The target was a helix-hairpin-helix domain-containing protein from Phenylobacterium.

Target sequence: MVDLNSASLDELQTLPGVDLRTAYDLLLWRPYLTWDEVGFVPGFDGPRVTELQSAGAAVGLPREPSWLVAERREA

Starting antibody Fv, with heavy (H:) and light (L:) chains each numbered sequentially: VH: QVQLVQSGAEVKKPGASVKVSCKAFGYSFLYLYMHWVRQAPGQGLEWVGWIYISSGNTNYAQKFQGRVTMTRDTSISTAYMELSRLRSDDTAVYYCARTGSSLGVPIIWGQGTMVTVSS VL: DIQMTQSPSSVSASVGDRVTIACRASESVDDDLNWYQQRPGKAPQLLIYAASMLKSGVPSRFSGSGSGTDFTLTINSLQPEDFATYYCQQNYETPFTFGGGTKLEIK

Computed backbone of the complex, before any changes:
Amino acid sequence: MVDLNSASLDELQTLPGVDLRTAYDLLLWRPYLTWDEVGFVPGFDGPRVTELQSAGAAVGLPREPSWLVAERREA
Amino acid sequence: QVQLVQSGAEVKKPGASVKVSCKAFGYSFLYLYMHWVRQAPGQGLEWVGWIYISSGNTNYAQKFQGRVTMTRDTSISTAYMELSRLRSDDTAVYYCARTGSSLGVPIIWGQGTMVTVSS
Amino acid sequence: DIQMTQSPSSVSASVGDRVTIACRASESVDDDLNWYQQRPGKAPQLLIYAASMLKSGVPSRFSGSGSGTDFTLTINSLQPEDFATYYCQQNYETPFTFGGGTKLEIK
């Protein structure tokens, strides 16, 4: 299960059709409270969002990040 | 659609305070950083600080420490920046901008609020 | 605080030209370097993040390179809509400082 709000760049890239560029776009548009909000990301239309759901992606509750630099970088 | 709408232009005297509001439209207000960035006329961009909306934790650039206060009212999805003891070189457009929890990269910007400080 | 130095402060160029804008950090910011475009009277818009990642929807004539302290924004084959002011910004550590800007003017 890959949580769109907390997964690392590497974990996001395990999802179908998610390369490094797309993984970064997913980080840019965080947080997501609903699957509809994932549709705000350019290139994530309805069929694309359904594909992510079928592959086991999740929209978990966002968490306040650690202020450590390395964790800001990862997520 | 996520959108940031800021309060209207302000004209202030030196020594006064100003409070700019930034209302978010969308469902993800609690779990984001709201940044504030200003731009004096004809000048570059200057980062003022950020607030993490859910916790209220803030980080201010040293230049503004002691004069700026960032707050929010989650019940109306609104962030605020208050700048006190205004002086003429605080004249600028003040932008709010949101980013997600991790990259620190503002991707959605408000339209800006002009604050003019003059005698 | 990490100081960001942009050069040149302005450049005059023609449609079709290639323009290169430099940004130098006073200490390493790894890849945490963003580029923004700002048109007069408008808020800045993100072009490039993580030094080289082109934001979706930004034309491919824009590219970013560099890491550590030395970064470059390149615009190939300038278009009329590219005449604007460009800023770099580090987001490695607070305060998230900006470069001084580069105004790109039509010759």

Every structure and binding outcome described here came from computation rather than experiment.

Step 1 combined S to T at position H:101, M to I at position L:53 and Y to D at position L:92. Predicted affinity stayed about level with that of the parent, meaning the best design so far. H:T101 took over a backbone hydrogen bond to the target's R30 from H:G100 and added contact with P31 (target residues carry no prefix). The light chain lost contacts with R21, V69, R72 and R73. The parent was kept, as it was after every tie.

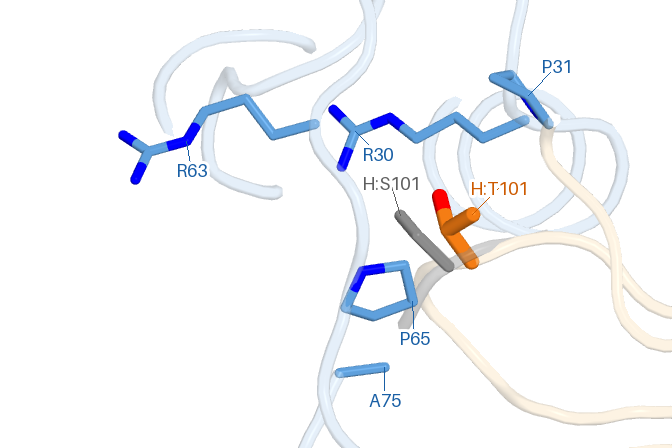
S to T at position H:101, with the old side chain gray, the new one orange, and target residues including R30, P31 and P65 blue. In every panel, a dashed line is a polar contact in that particular model; only those that persist from model to model count as bonds in the text.

Step 2 made Y to E at position H:33, S to D at position H:54 and D to I at position L:32. In the prediction, this variant seemed to bind about as strongly as the parent. H:E33 traded packing against P65 for a salt bridge to R72, while L:I32 traded a salt bridge to R73 for nonpolar contact with V69 and A70. Position H:54 made no lasting contact. The two exchanges may have offset each other.

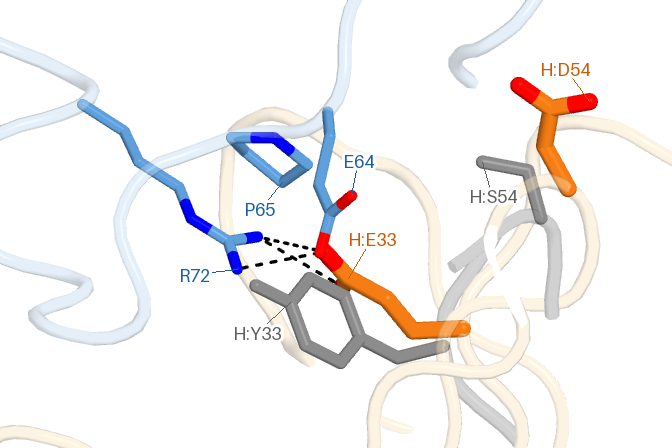
Y to E at position H:33 and S to D at position H:54, with target E64, P65 and R72.

Step 3 introduced S to V at position H:102, L to I at position H:103 and L to Q at position L:54. The modelled variant engaged the target about as strongly as the parent did. The binder shifted, with H:V102 resting against L27 and L68, and H:I103 meeting W67 instead of L27 and L28. L:Q54 hydrogen-bonded to R21, but the H:G100 bond to R30 and the salt bridge to R73 disappeared.

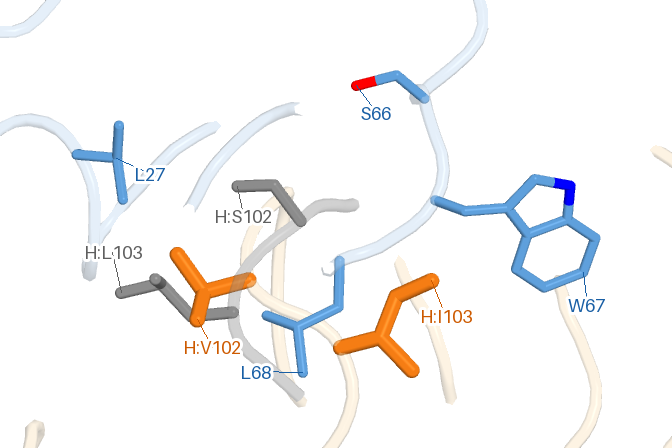
L to I at position H:103 and S to V at position H:102, with the old binder overlaid on the new pose beside target L27, W67 and L68.

Step 4 brought together S to D at position H:102, D to G at position L:30 and Y to I at position L:92. Predicted affinity was essentially unchanged. H:D102 formed a salt bridge with R30 and also reached P65 and W67. Meanwhile, H:S55 and H:N57 released E64, and the light chain let go of V69, R72 and R73. An attractive new charge pair thus came with no net gain.

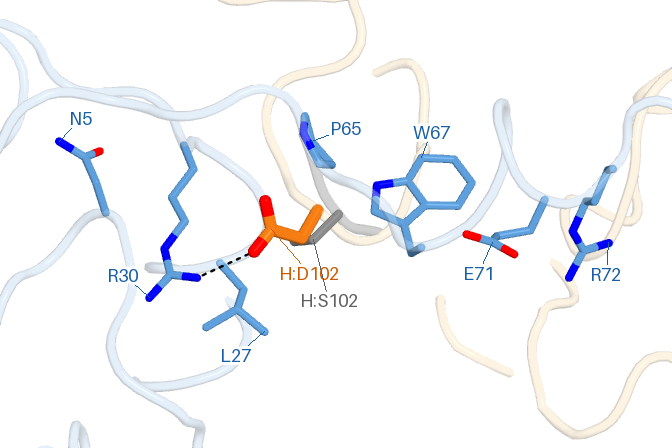
S to D at position H:102, with target residues including R30, P65 and W67.

Step 5 tested Y to D at position L:92 alone. The variant appeared, by computation, to bind about as well as the parent. Replacing the aromatic ring with a short acidic side chain removed the contacts with V69 and R72, and the L:D32 salt bridge to R73 went too. Although H:W50 picked up L68, the tie suggested that this edge of the interface contributed little.

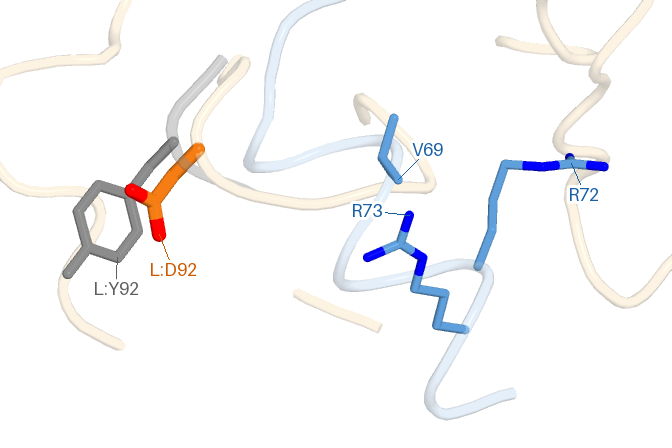
Y to D at position L:92, with target V69, R72 and R73.

Step 6 combined S to I at position H:28, S to F at position H:54 and F to Y at position L:96. This variant was predicted to engage the target less strongly than the parent did, and was dropped. In the parent, H:S28 lay against L33, and the other two residues had no stable partner. All three replacements were bulkier, but the variant could not be placed reliably on the target, so contacts could not identify the cause.

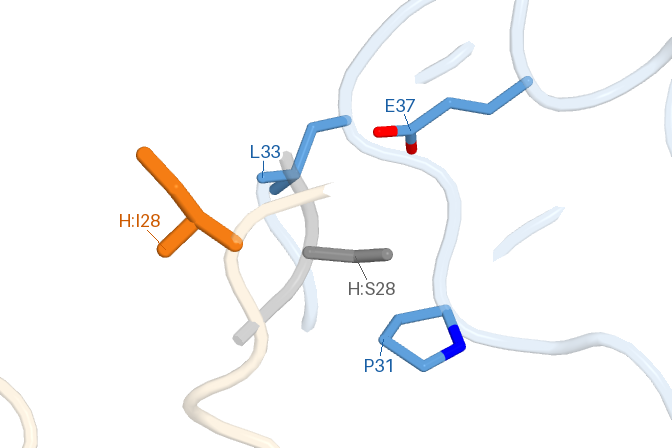
S to I at position H:28, with target P31, L33 and E37.

Step 7 made Y to S at position H:33, T to Q at position H:99 and K to R at position L:55. Predicted affinity stayed about the same. The small H:S33 lost the packing against P65, H:Q99 found no partner, and L:R55 only grazed W29. The H:G100 bond to R30 also lapsed. As in step 2, the ring at H:33 looked dispensable in this parent.

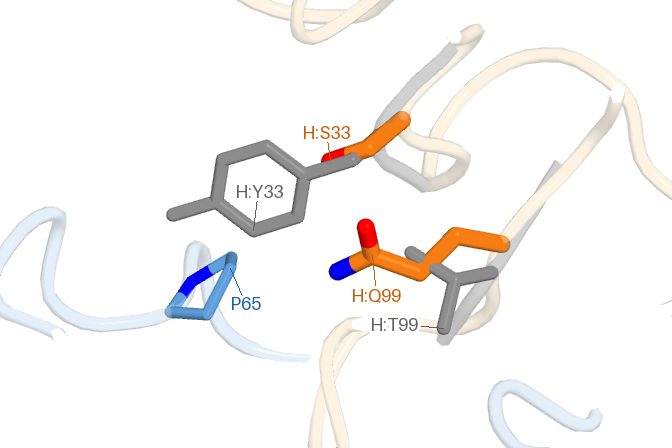
Y to S at position H:33 and T to Q at position H:99, with target P65.

Step 8 introduced S to M at position H:101, S to F at position H:102 and S to H at position L:56. Computed binding seemed comparable to the parent's. H:M101 lay against W67 and L68 and took over the backbone bond to R30, while H:F102 met L27. However, L:H56 lacked the serine's hydrogen bond to D25, and H:S55 and H:N57 released E64. Added hydrophobic contact may have just balanced the polar losses.

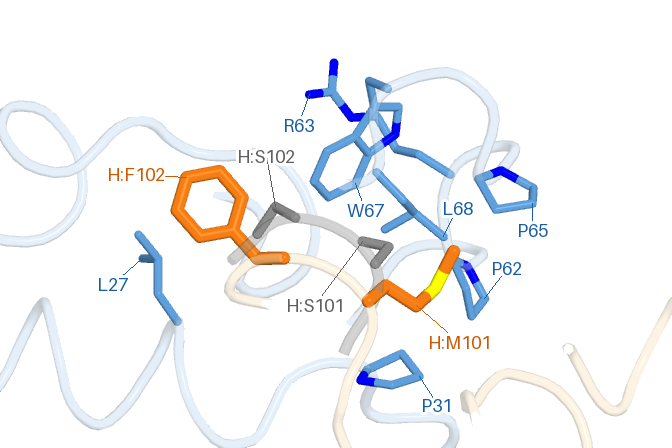
S to M at position H:101 and S to F at position H:102, with target residues including L27, W67 and L68.

Step 9 was a single mutation, L to I at position L:54. The modelled variant held the target about as firmly as the parent did. Leucine had only brushed R21, whereas isoleucine hydrogen-bonded to it through its own backbone. That bond needed no particular side-chain group and apparently added little.

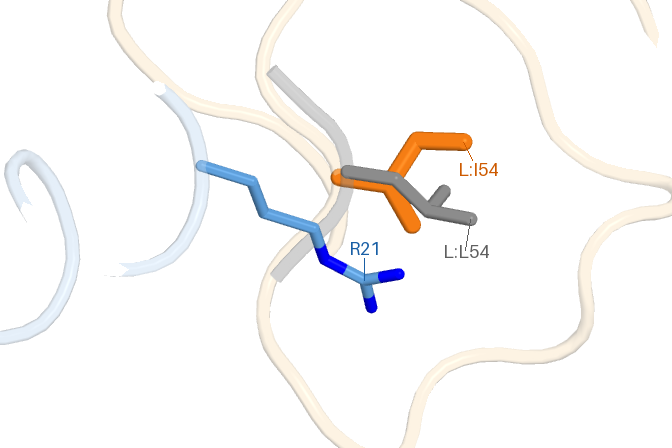
L to I at position L:54, with target R21.

Step 10 combined Y to H at position H:52, S to N at position H:55 and I to Y at position H:108. Predicted affinity went down, and the parent stayed. H:Y52 and H:S55 had both hydrogen-bonded to E64, and H:I108 had lightly touched W29. Disturbing either site could have been costly, but with no dependable bound structure for the variant, no one mutation could be blamed.

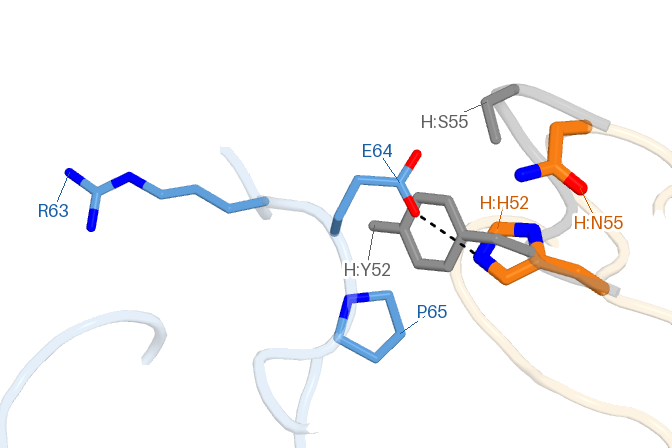
Y to H at position H:52 and S to N at position H:55, with target R63, E64 and P65.

Step 11 tested S to N at position H:28. In the prediction, the variant seemed to bind about as strongly as the parent. Asparagine kept the contact with L33 and added hydrogen bonds to E37 and the P31 backbone. Polar groups must give up water to form such bonds, which may explain why nothing was gained overall.

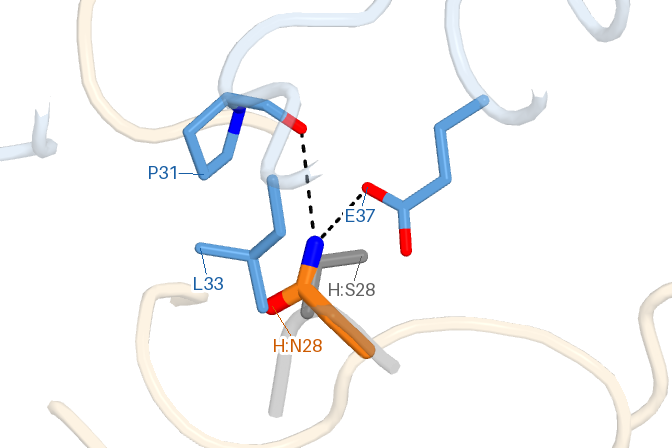
S to N at position H:28, with target P31, L33 and E37.

Step 12 tested I to H at position H:107. The variant was predicted to engage the target far more strongly than the parent did, and became the new parent. Isoleucine, in the third heavy-chain binding loop, had packed against L28 and W29. Histidine preserved that packing and added a hydrogen bond to the L28 backbone, which a hydrocarbon side chain cannot make.

Elsewhere, H:V2 reached W29, the H:G100 backbone bonded to W67, and H:Y52 gained a hydrogen bond to E64 as H:S55 and H:N57 lost theirs. The gain belonged to this one mutation, plausibly because its ring could both cover a hydrophobic patch and satisfy a polar backbone group there, though the wider adjustments may have helped.

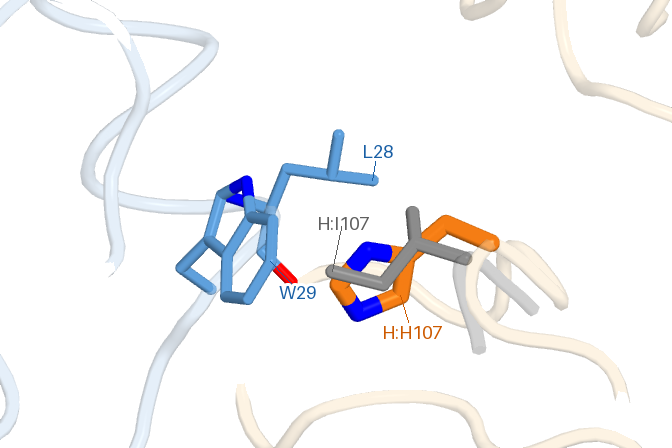
I to H at position H:107, with target L28 and W29.

Step 13 made I to T at position H:53. Predicted affinity remained close to that of the new parent, which was kept. Neither side chain made lasting contact with the target. Hydrogen bonds from H:Y52 to E64 and from L:S56 to D25 vanished without evident cost, suggesting that they were not essential.

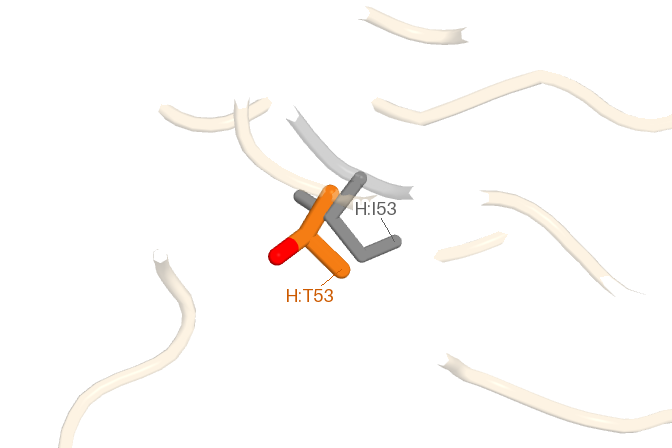
I to T at position H:53, with no target residue near enough to be drawn.

Step 14 combined S to T at position H:28, R to F at position H:98 and G to R at position H:100. Computed binding appeared far weaker than the parent's, and the variant was discarded. H:S28 had bonded to E37, H:R98 to the backbone of W29 and R30, and H:G100 to W67. Phenylalanine could not supply arginine's hydrogen bonds, and a long, positive side chain in place of glycine might have crowded the loop. These remained guesses, since the mutations came together and no reliable binding orientation emerged.

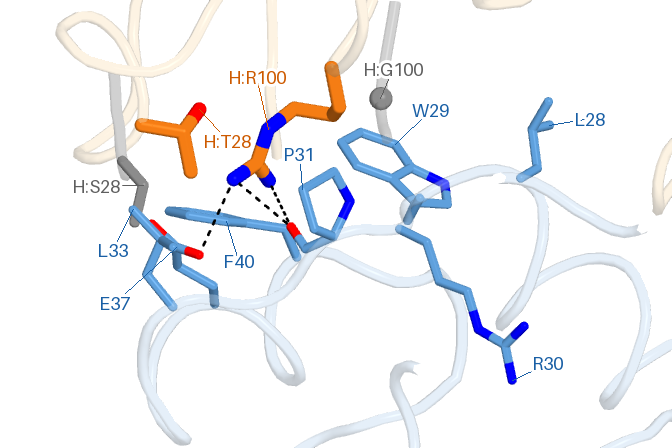
G to R at position H:100 and S to T at position H:28, with target residues including W29, R30, L33 and E37.

Step 15 introduced M to I at position H:34, I to T at position H:53 and T to S at position H:99. The modelled variant engaged the target more strongly than the parent did, and all three mutations were carried forward. None of the new residues contacted the target steadily, and H:99 even lost its packing against W67. Elsewhere, H:Y52 settled against E64 and L:A50 against Y24, while some backbone hydrogen bonds disappeared. The contacts did not clearly explain the gain, which may have come indirectly through loop shape.

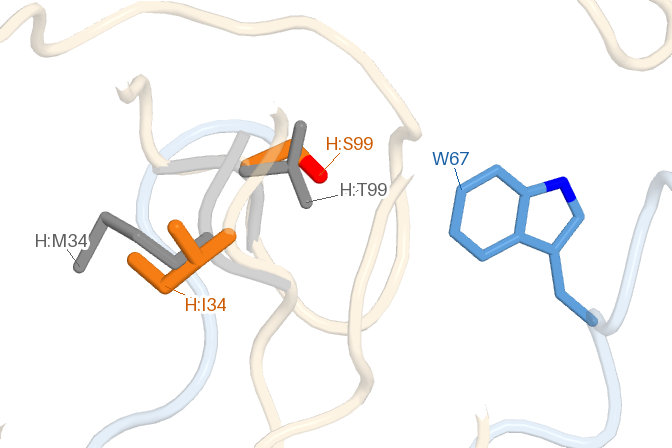
T to S at position H:99 and M to I at position H:34, with target W67.

Step 16 applied Y to D at position L:92 to this parent. Predicted affinity held about steady, and the mutation was not kept. The tyrosine's packing against R73 was lost with nothing in its place, supporting the inference from step 5 that this position mattered little.

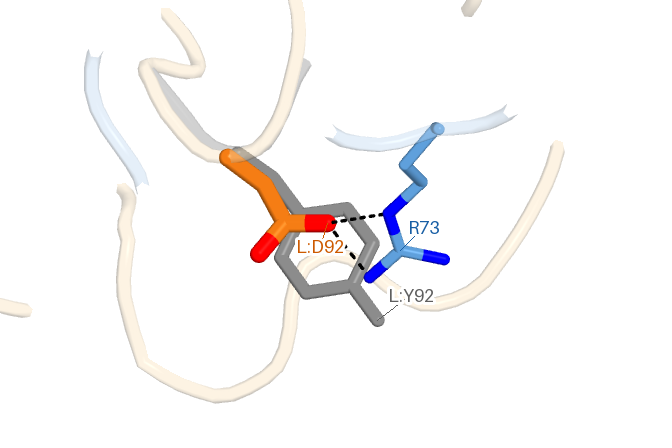
Y to D at position L:92, with target R73.

Step 17 combined L to V at position H:30, G to Q at position H:104 and Y to F at position L:92. In the prediction, the variant seemed to bind more strongly than the parent, and it took the parent's place. H:V30 only skimmed P31 and L33, and the other two residues had no stable partner. However, H:Y33 exchanged packing against P65 for a hydrogen bond to W67, and H:Y52 moved its packing from E64 to L68. A better seating of these tyrosines may have helped, but no single mutation could be credited.

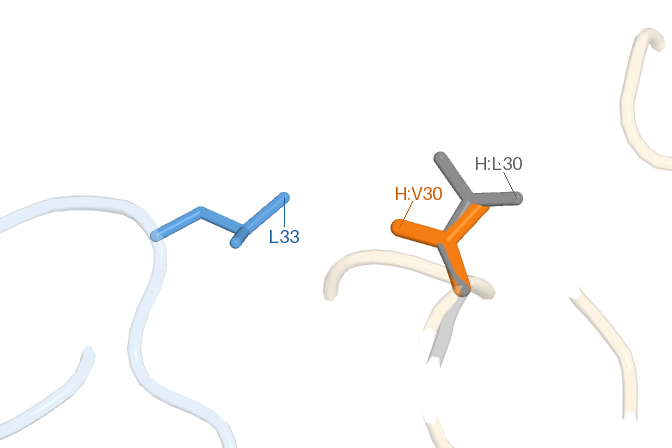
L to V at position H:30, with target L33.

Step 18 tested Y to D at position H:52. The variant was predicted to engage the target less strongly than the parent did, and was dropped. Tyrosine had hydrogen-bonded to E64 while lying against P65, W67 and L68. Aspartate retained only the P65 packing and put a negative charge beside the acidic E64. Charge repulsion and lost aromatic packing probably both contributed.

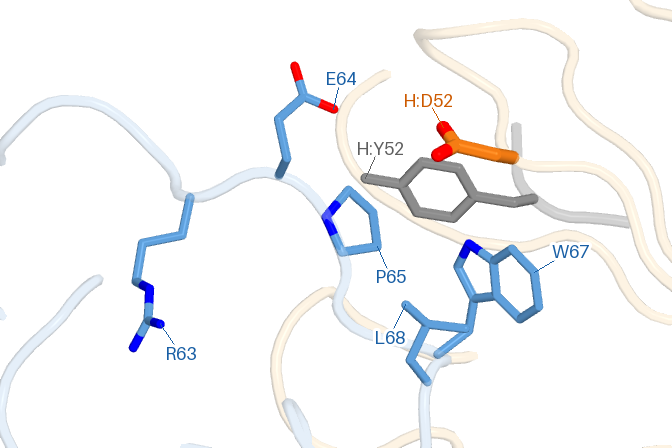
Y to D at position H:52, with target residues including E64, P65, W67 and L68.

The best design overall was the one from step 17, with a confidently modelled interface and far stronger predicted binding than the start. It carried the new residues H:V30, H:I34, H:T53, H:S99, H:Q104, H:H107 and L:F92.

Final sequence: VH: QVQLVQSGAEVKKPGASVKVSCKAFGYSFVYLYIHWVRQAPGQGLEWVGWIYTSSGNTNYAQKFQGRVTMTRDTSISTAYMELSRLRSDDTAVYYCARSGSSLQVPHIWGQGTMVTVSS VL: DIQMTQSPSSVSASVGDRVTIACRASESVDDDLNWYQQRPGKAPQLLIYAASMLKSGVPSRFSGSGSGTDFTLTINSLQPEDFATYYCQQNFETPFTFGGGTKLEIK

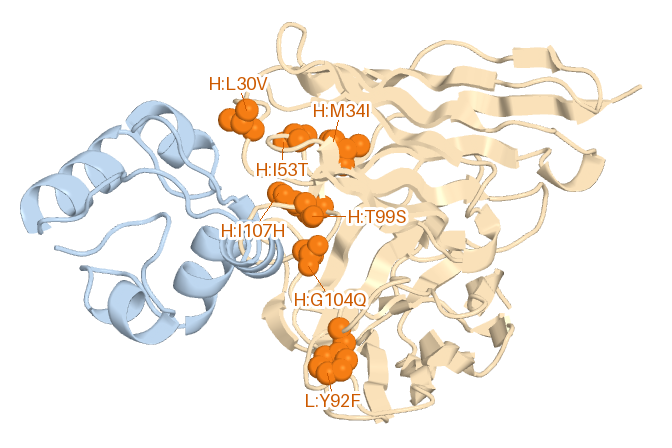
The whole final complex, with the target pale blue, the binder pale orange, and side chains that differ from the start as orange spheres.

The predictions favored a binder that covered the target's hydrophobic L27, L28 and W29 while hydrogen-bonding to the nearby backbone. The clearest preference was for histidine over isoleucine at H:107, where it did both jobs. Nonpolar H:L103, H:V105, H:I108 and L:L46 surrounded that patch, and H:R98 and H:S101 bonded to the backbone of W29 and R30. Aromatic L:Y49, against Y24, D25 and L28, and H:Y31, against P31 and L33, flanked it, though neither was varied. At H:52, the predictions favored tyrosine, with its uncharged ring against P65, W67 and L68 and a hydrogen bond to E64. At H:28, small polar serine and asparagine served about equally.

The predictions argued against an acidic residue at H:52 and, less specifically, against the combinations that replaced H:R98 and H:G100, altered H:52, H:55 and H:108, or enlarged H:28, H:54 and L:96. Position L:92 tolerated varied side chains, and variants with new salt bridges or extra hydrophobic contact at H:33, H:101 or H:102 brought no net gain in predicted affinity.